The target is a DUF1540 domain-containing protein from Lachnospiraceae. Its binding site is made mostly of loops and strands, with many charged and polar side chains. The binder is an antibody Fv, whose two chains are called VH and VL.

Target sequence: MTALDCNVSTCGFNDERCCCRSEIDVKGTKADHTDDTCCGSFKKESSEFQNSTRTPNTNLSVGCEAVNCAFNDGNKCSADHIDIAGSSANDAGQTICSSFTCK

Starting design: VH: EVQLVESGGGLVQPGRSLTLSCGASGFTFSLHYMHWVRQAPGKGLEWVSGIYPNGIPMGYADSVKGRFIISRDNAKNSLYLHMRSLTAEDTALYYCAKGPPVGSSSGYTFAYWGQGTLVTVSS VL: QSVLTQPPSVSAAPGQKVAISCSGSTSNIGRSYVSWYQQFPGTAPKLLLYDNNKRPSGIPDRFSGSKSGTSATLGITGLQTGDEAVYFCSTQDRRLNAALFGGGTKLTVL

Modelled complex:
């Protein structure tokens, strides 16, 4: 389990910088820098979220396709804490894992 | 040993601008969150701003939003605070604070502090 | 402006114990880690506890921390005259996107 801080307020799963998903996946198989990564689990806020109960999590399971990240251990994040950024994102590609650290 | 040395403080008139610097050594600067925290004379601590290792600001205290800009230069191991439109309420000792390395803990922990640089805003 | 609530002062005799409270809300203490800082007059603050209850190297185990709901507590046992200082709590507020500090608690060892 990894602690998460997410500033992507445009994501339908975001609740006060917590994520309502129990797991997410970070993309960027060939990433060399933070801006080559993204949260592949991003979904833009919409009316579908307004009628559902959401449970914000401070910790969740983080899958990671960014094999060049120092925290990637078998396509899972081994970091104790990560940050997801992209406060104005309209799609997943406009998000980043700010905790990415190249090997 | 971790060292943080702030500079750039001084006496300035209201409405003027000032840039603070913090030189860092003894750790891998580019992997750490960094912060500015201030303390008005005889008062408590106020977080001013923080910055991610990659140079994106984490945020600003409401009292300084729109007037202050935090930045860093990882090649020079330096943290900056660009202050504009200064008022008497900005008078304080400004500390550079080292956060945790990325991945290990919340970025809002202030593990090491410099000695501070005094900013006095007075007519 | 927004601060965590701490008592302004506490006191106890050498060898005794004291607890310093820090009250906040769901958006801060309720969902974020708490850290504690010790400040002697004329010096910079020093990290005393982080992640609610973890001690950095060099901090003795007579300093302890706990968190319950929207409140945190710093416990000090075996009080020494050298513990006389101001103690601050701090945590992230997720709604304000900022770090908050308590107003500070002056510990006097009588």

Numbering runs sequentially along each chain and follows no antibody scheme. All structures and binding effects here are computed predictions, so experiments might show something different.

In the starting model, VH Y33 in CDR-H1 hydrogen-bonds to target D83, and both it and Y52 in CDR-H2 rest against that aspartate. VH N54 hydrogen-bonds to target T34. In CDR-H3, V102 lies against target S99, while G103 bonds through its backbone to target D80 and H81. VL covers another patch: R31 in CDR-L1 forms a salt bridge with target E16, and Q92, R94, R95 and N97 in CDR-L3 meet target L4, D5 and the loop from E16 to C18.

Each variant is made from the best design so far, called the template, and is compared with it.

In the presence of VH S104R, predicted binding to the target appears unaffected. This CDR-H3 serine only grazes target D80, and the arginine does no more than graze D80 and H81. A positive charge near an aspartate does not guarantee a salt bridge, and none appears here. The starting design remains the template.

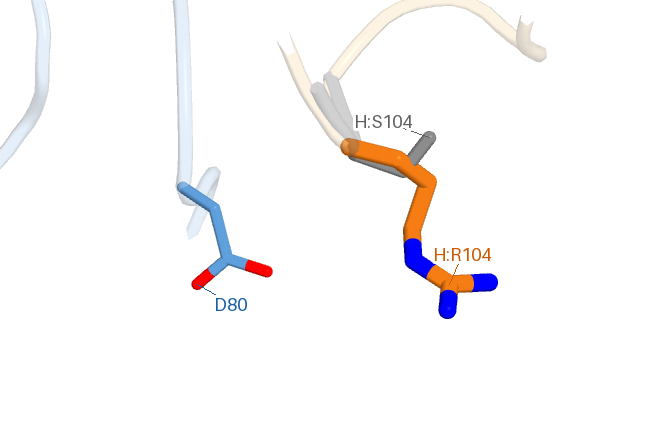
VH S104R beside target D80, with the old side chain in gray, the new one in orange and the target in blue. Here and below, any dashes link polar atoms that lie close in one sampled model; the text goes by what most predictions agree on, which may be fewer bonds.

The VL R95K form of the binder is predicted to grip the target about as tightly as the template. Arginine and lysine both lean against target E16 from CDR-L3. Each offers a long, flexible, positively charged side chain to an acidic neighbour, which probably makes them interchangeable. The template keeps its arginine.

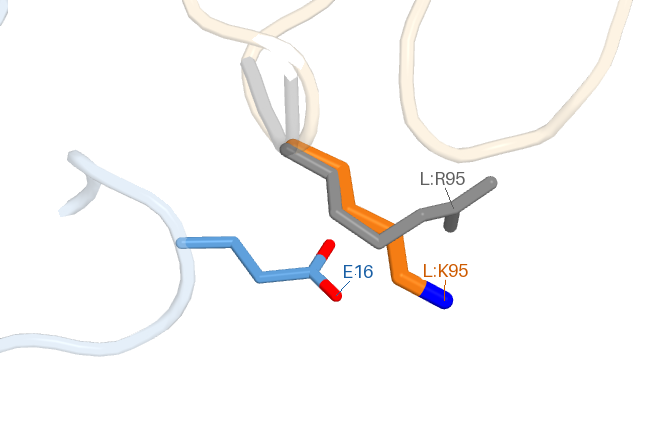
VL R95K shown with target E16.

Taken alone, the VH S105V variant is expected to bind far less tightly than the template. The serine, in CDR-H3, makes only glancing contact with target H81, yet with valine the complex cannot be modelled reliably. So faint a contact does not explain the loss. Perhaps the loop cannot hold its shape with a branched, nonpolar residue here. The serine stays.

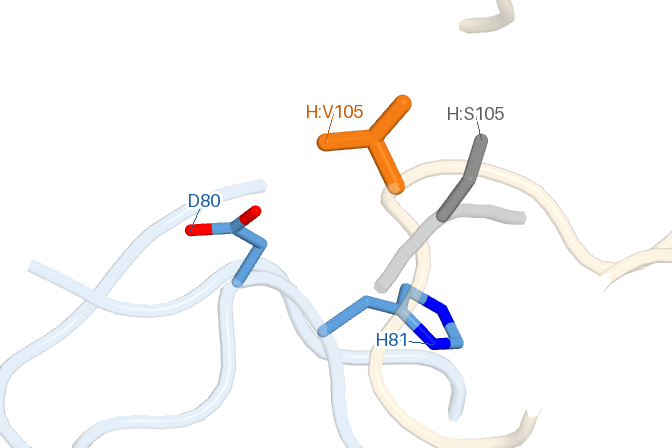
VH S105V shown with target D80 and H81.

The predicted consequence of VL R94W is greatly weakened binding. In the template, this CDR-L3 arginine hydrogen-bonds to the backbone of target L4 and R17 and lies along R17 and C18. The tryptophan variant has no dependable placement on the target. Arginine can donate hydrogen bonds in several directions, a role that a rigid indole ring presumably cannot fill. The substitution is dropped.

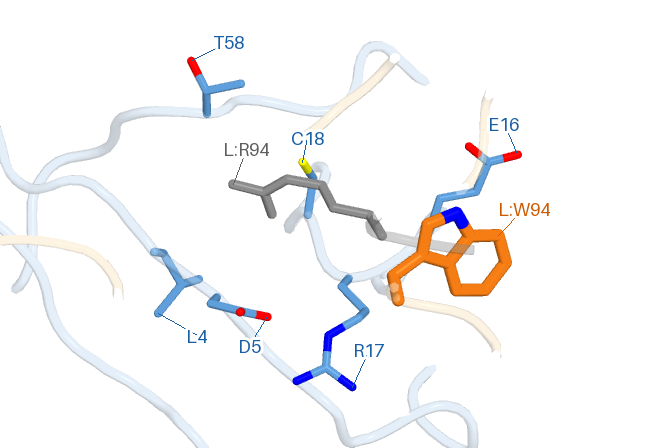
VL R94W among target L4, D5, E16, R17, C18 and T58.

The computed effect of VH Y52L on binding is favorable. Leucine sits against the target's strand residue D83, as tyrosine did. The new contacts arise elsewhere: VH S105 gains a backbone hydrogen bond to target H81, and VL R95 gains a salt bridge with target E16. A plausible reading is that the smaller side chain preserves local packing while letting the other loops settle better. This variant becomes the template.

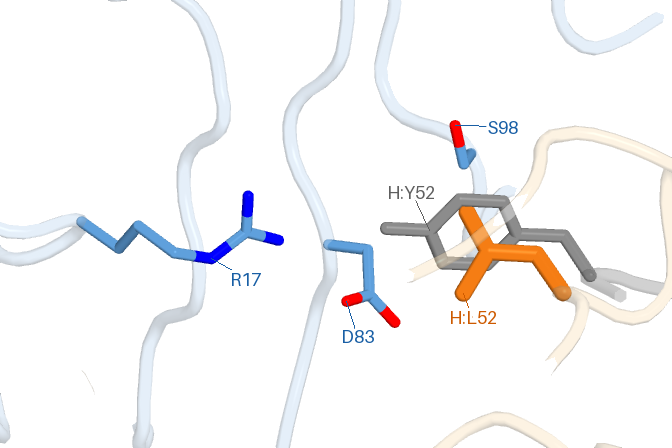
VH Y52L shown with target R17, D83 and S98.

The VH V102W variant's engagement with the target is predicted to fade sharply. Valine rests against target S99, whereas tryptophan leaves the binding arrangement uncertain. A larger hydrophobic group helps only where there is room for it, and the space beside this target loop probably suits a compact one. The valine is retained.

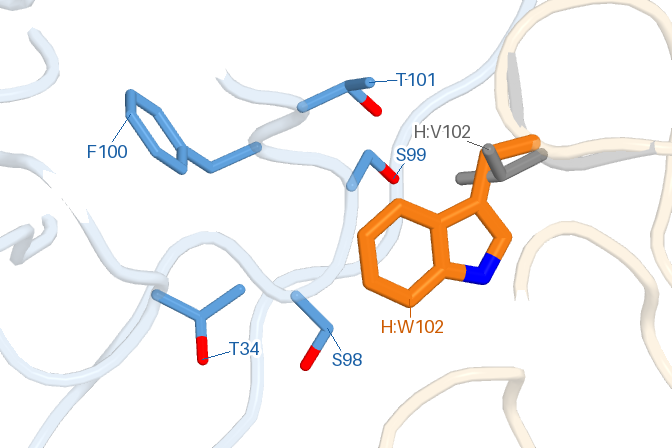
VH V102W among target T34, S98, S99, F100 and T101.

In the presence of VH N54E, modelled binding appears essentially unchanged. In the current template, this CDR-H2 asparagine merely brushes target T34, I96 and S98. Glutamate settles against S98 and hydrogen-bonds to it, but the backbone bond from VH S105 to target H81 disappears. The gain and loss may cancel, which is a reason to inspect the whole interface after any substitution. The template is unchanged.

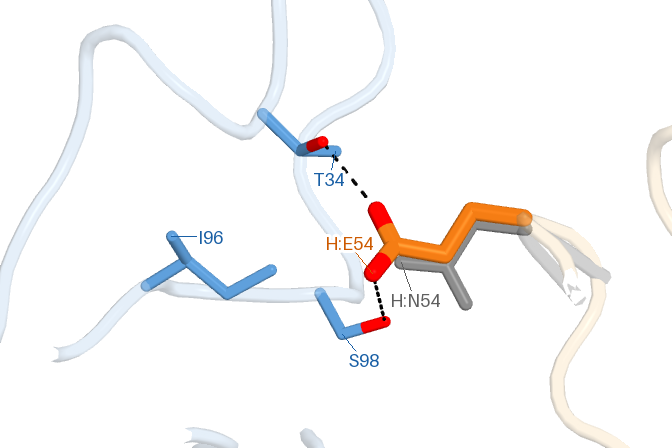
VH N54E shown with target T34, I96 and S98.

The VH G103L form of the binder is predicted to grip the target far less tightly. Glycine pairs its backbone with that of target D80 and H81, and with leucine no trustworthy bound structure emerges. Such pairing requires a close approach, and glycine also permits backbone angles that other residues resist. Leucine may interfere on either account, and it is not carried forward.

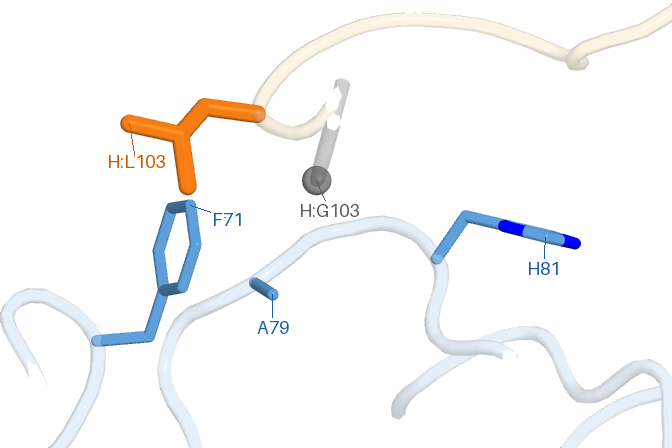
VH G103L laid onto the template's pose, with target F71, A79 and H81.

Taken alone, the VH S106Q variant may well bind as tightly as the template, according to the prediction. Serine and glutamine both lie against target H81 from CDR-H3. The longer polar side chain seems to fit but finds no additional partner, and the template keeps serine.

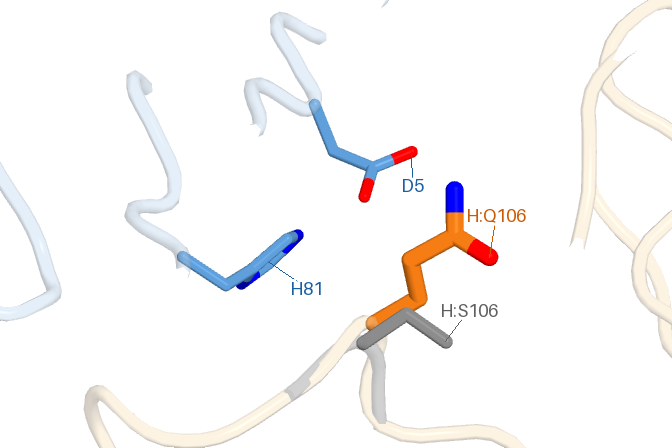
VH S106Q shown with target D5 and H81.

The computed consequence of VH L52G is much weaker binding. Leucine's contact with target D83 vanishes, and glycine makes no lasting contact of its own. VH Y33 also stops resting against D83, and a new hydrogen bond from VH N54 to the backbone of target S98 does not compensate. Considering tyrosine, leucine and glycine together, the position seems to need some bulk, partly to support VH Y33, with leucine the best fit of those tried. Leucine stays.

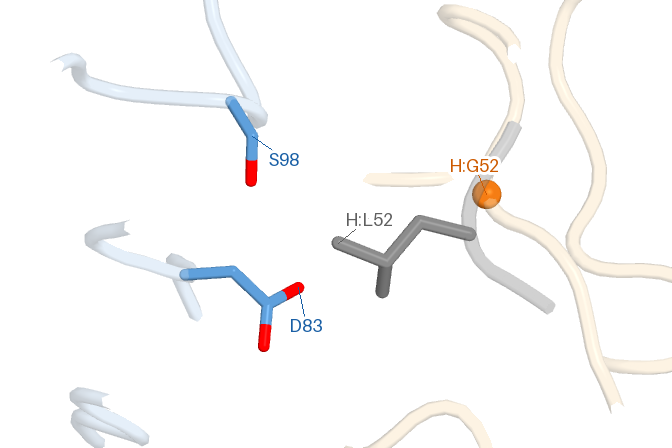
VH L52G shown with target D83 and S98.

The predicted effect of VH Y33D on binding is severely detrimental. Tyrosine gives target D83 both a hydrogen bond and a surface to lie against, while the aspartate variant cannot be placed with confidence. The substitution removes the ring and would bring a negative charge near another carboxylate, so lost packing and repulsion may both contribute. The tyrosine is kept.

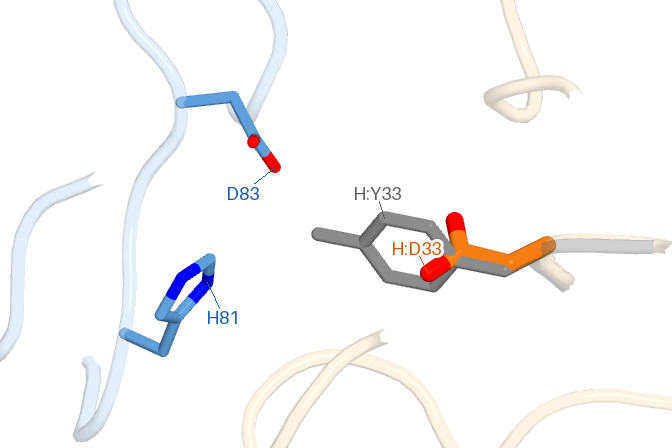
VH Y33D laid onto the template's pose, with target H81 and D83.

The VH N54I variant's engagement with the target is predicted to intensify. Where asparagine only skims target T34, I96 and S98, isoleucine fits against S98. Recall that glutamate also reaches S98, and even hydrogen-bonds to it, without net benefit. Isoleucine may do better because it makes contact without the cost of stripping water from a polar or charged group, and no contact is lost elsewhere. The template now carries VH Y52L/N54I.

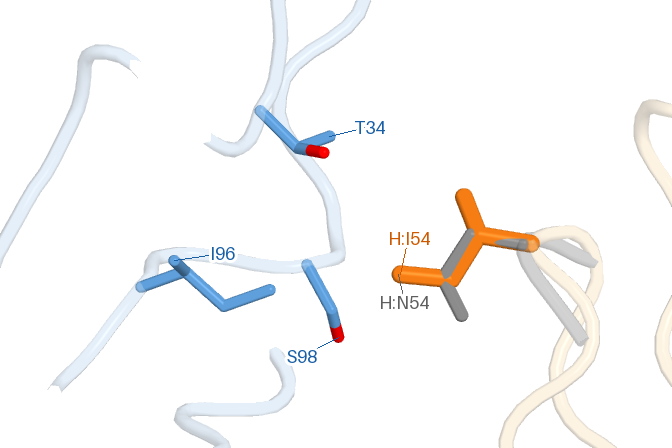
VH N54I shown with target T34, I96 and S98.

In the presence of VL R95K, now on this updated template, predicted binding again appears unaffected. Lysine takes over arginine's contact with target E16. Nearby, VL N97 loses its hydrogen bond to target R17, with little apparent cost. The substitution is not adopted.

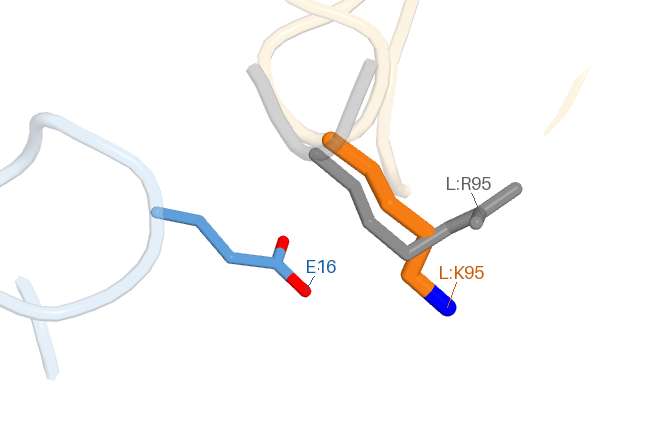
VL R95K beside target E16.

The VH S104R form of the current template is expected to grip the target about as tightly as the serine form. Either residue makes only marginal contact with target D80 and H81. A salt bridge that the template has between VL R94 and target D5 is lost, though the overall result hardly shifts. Serine remains in place.

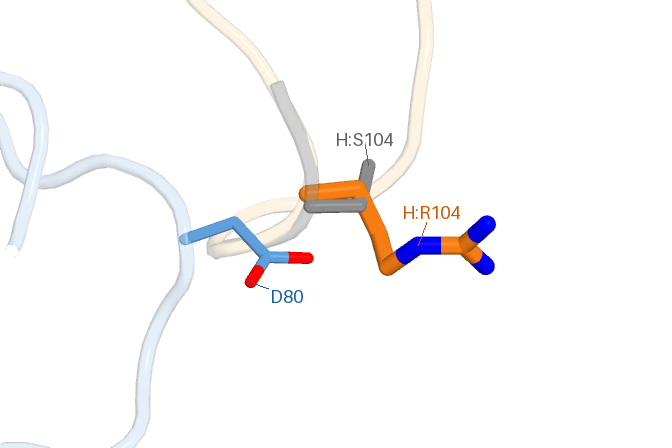
VH S104R beside target D80.

Taken alone, the VH A111E variant may well match the template in predicted binding. Neither alanine nor glutamate makes sustained contact with the target from this CDR-H3 position. The added charge probably lies too far from the interface to matter, and the template stays as it is.

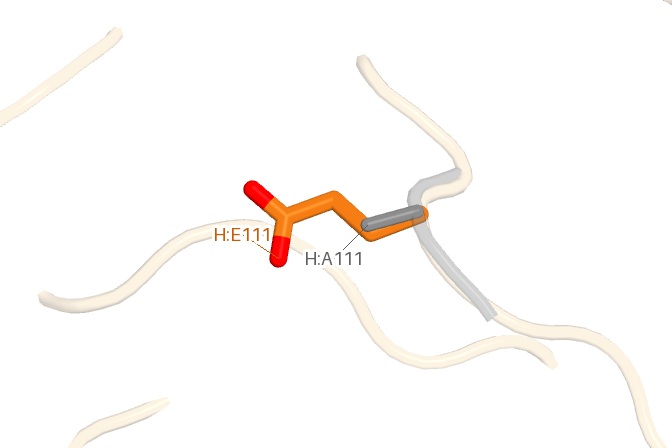
VH A111E, with no target residue close enough to be drawn.

The modelled consequence of VH P57I is preserved binding. This CDR-H2 position has no stable contact with the target as either proline or isoleucine. The salt bridge between VL R94 and target D5 again disappears without a clear penalty, suggesting that this particular pairing is dispensable. The proline is retained.

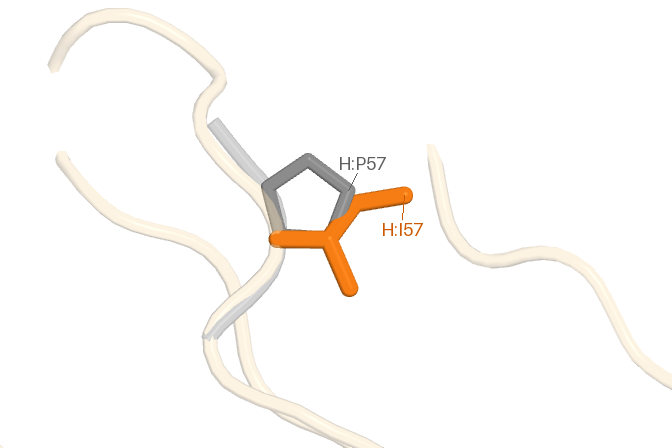
VH P57I, with no target residue near enough to be shown.

The best design overall is VH Y52L/N54I, with VL unchanged. It is predicted to bind far better than the starting design, and its modelled interface carries moderate confidence.

Final design: VH: EVQLVESGGGLVQPGRSLTLSCGASGFTFSLHYMHWVRQAPGKGLEWVSGILPIGIPMGYADSVKGRFIISRDNAKNSLYLHMRSLTAEDTALYYCAKGPPVGSSSGYTFAYWGQGTLVTVSS VL: QSVLTQPPSVSAAPGQKVAISCSGSTSNIGRSYVSWYQQFPGTAPKLLLYDNNKRPSGIPDRFSGSKSGTSATLGITGLQTGDEAVYFCSTQDRRLNAALFGGGTKLTVL

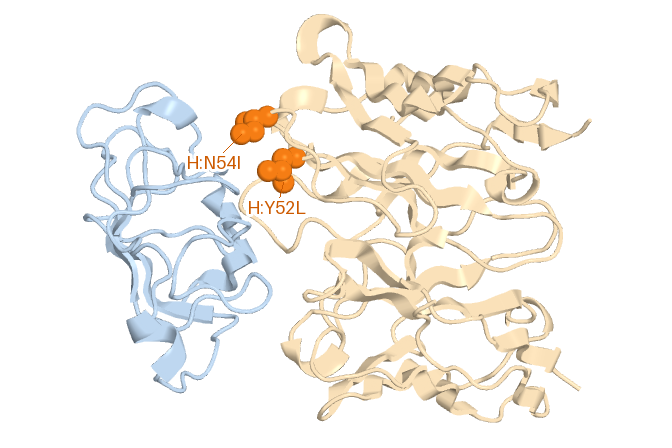
The whole final complex, with the target in pale blue, the binder in pale orange and the side chains of VH L52 and I54 as orange spheres.

What does this target want from a binder? Around target D83 and S98, the predictions favor tyrosine at VH 33, supplying a ring and a hydrogen bond, and medium-sized aliphatic residues in CDR-H2: leucine at VH 52 and isoleucine at VH 54. In CDR-H3 they favor compact residues, with valine at VH 102 against target S99, glycine at VH 103 for backbone pairing with target D80 and H81, and serine at VH 105 beside H81.

On VL, they favor arginine at 94, reaching the target backbone at R17, and accept either arginine or lysine at 95. VL R31, Q92 and N97 supply polar contacts to target E16, D5 and R17 respectively, although no variant tests them directly. The substitutions tried at VH 57, 104, 106 and 111 offer no predicted gain. The changes to avoid, on these predictions, are added bulk at VH 102, 103 or 105, an acid at VH 33, removal of the side chain at VH 52, and a large aromatic in place of VL R94.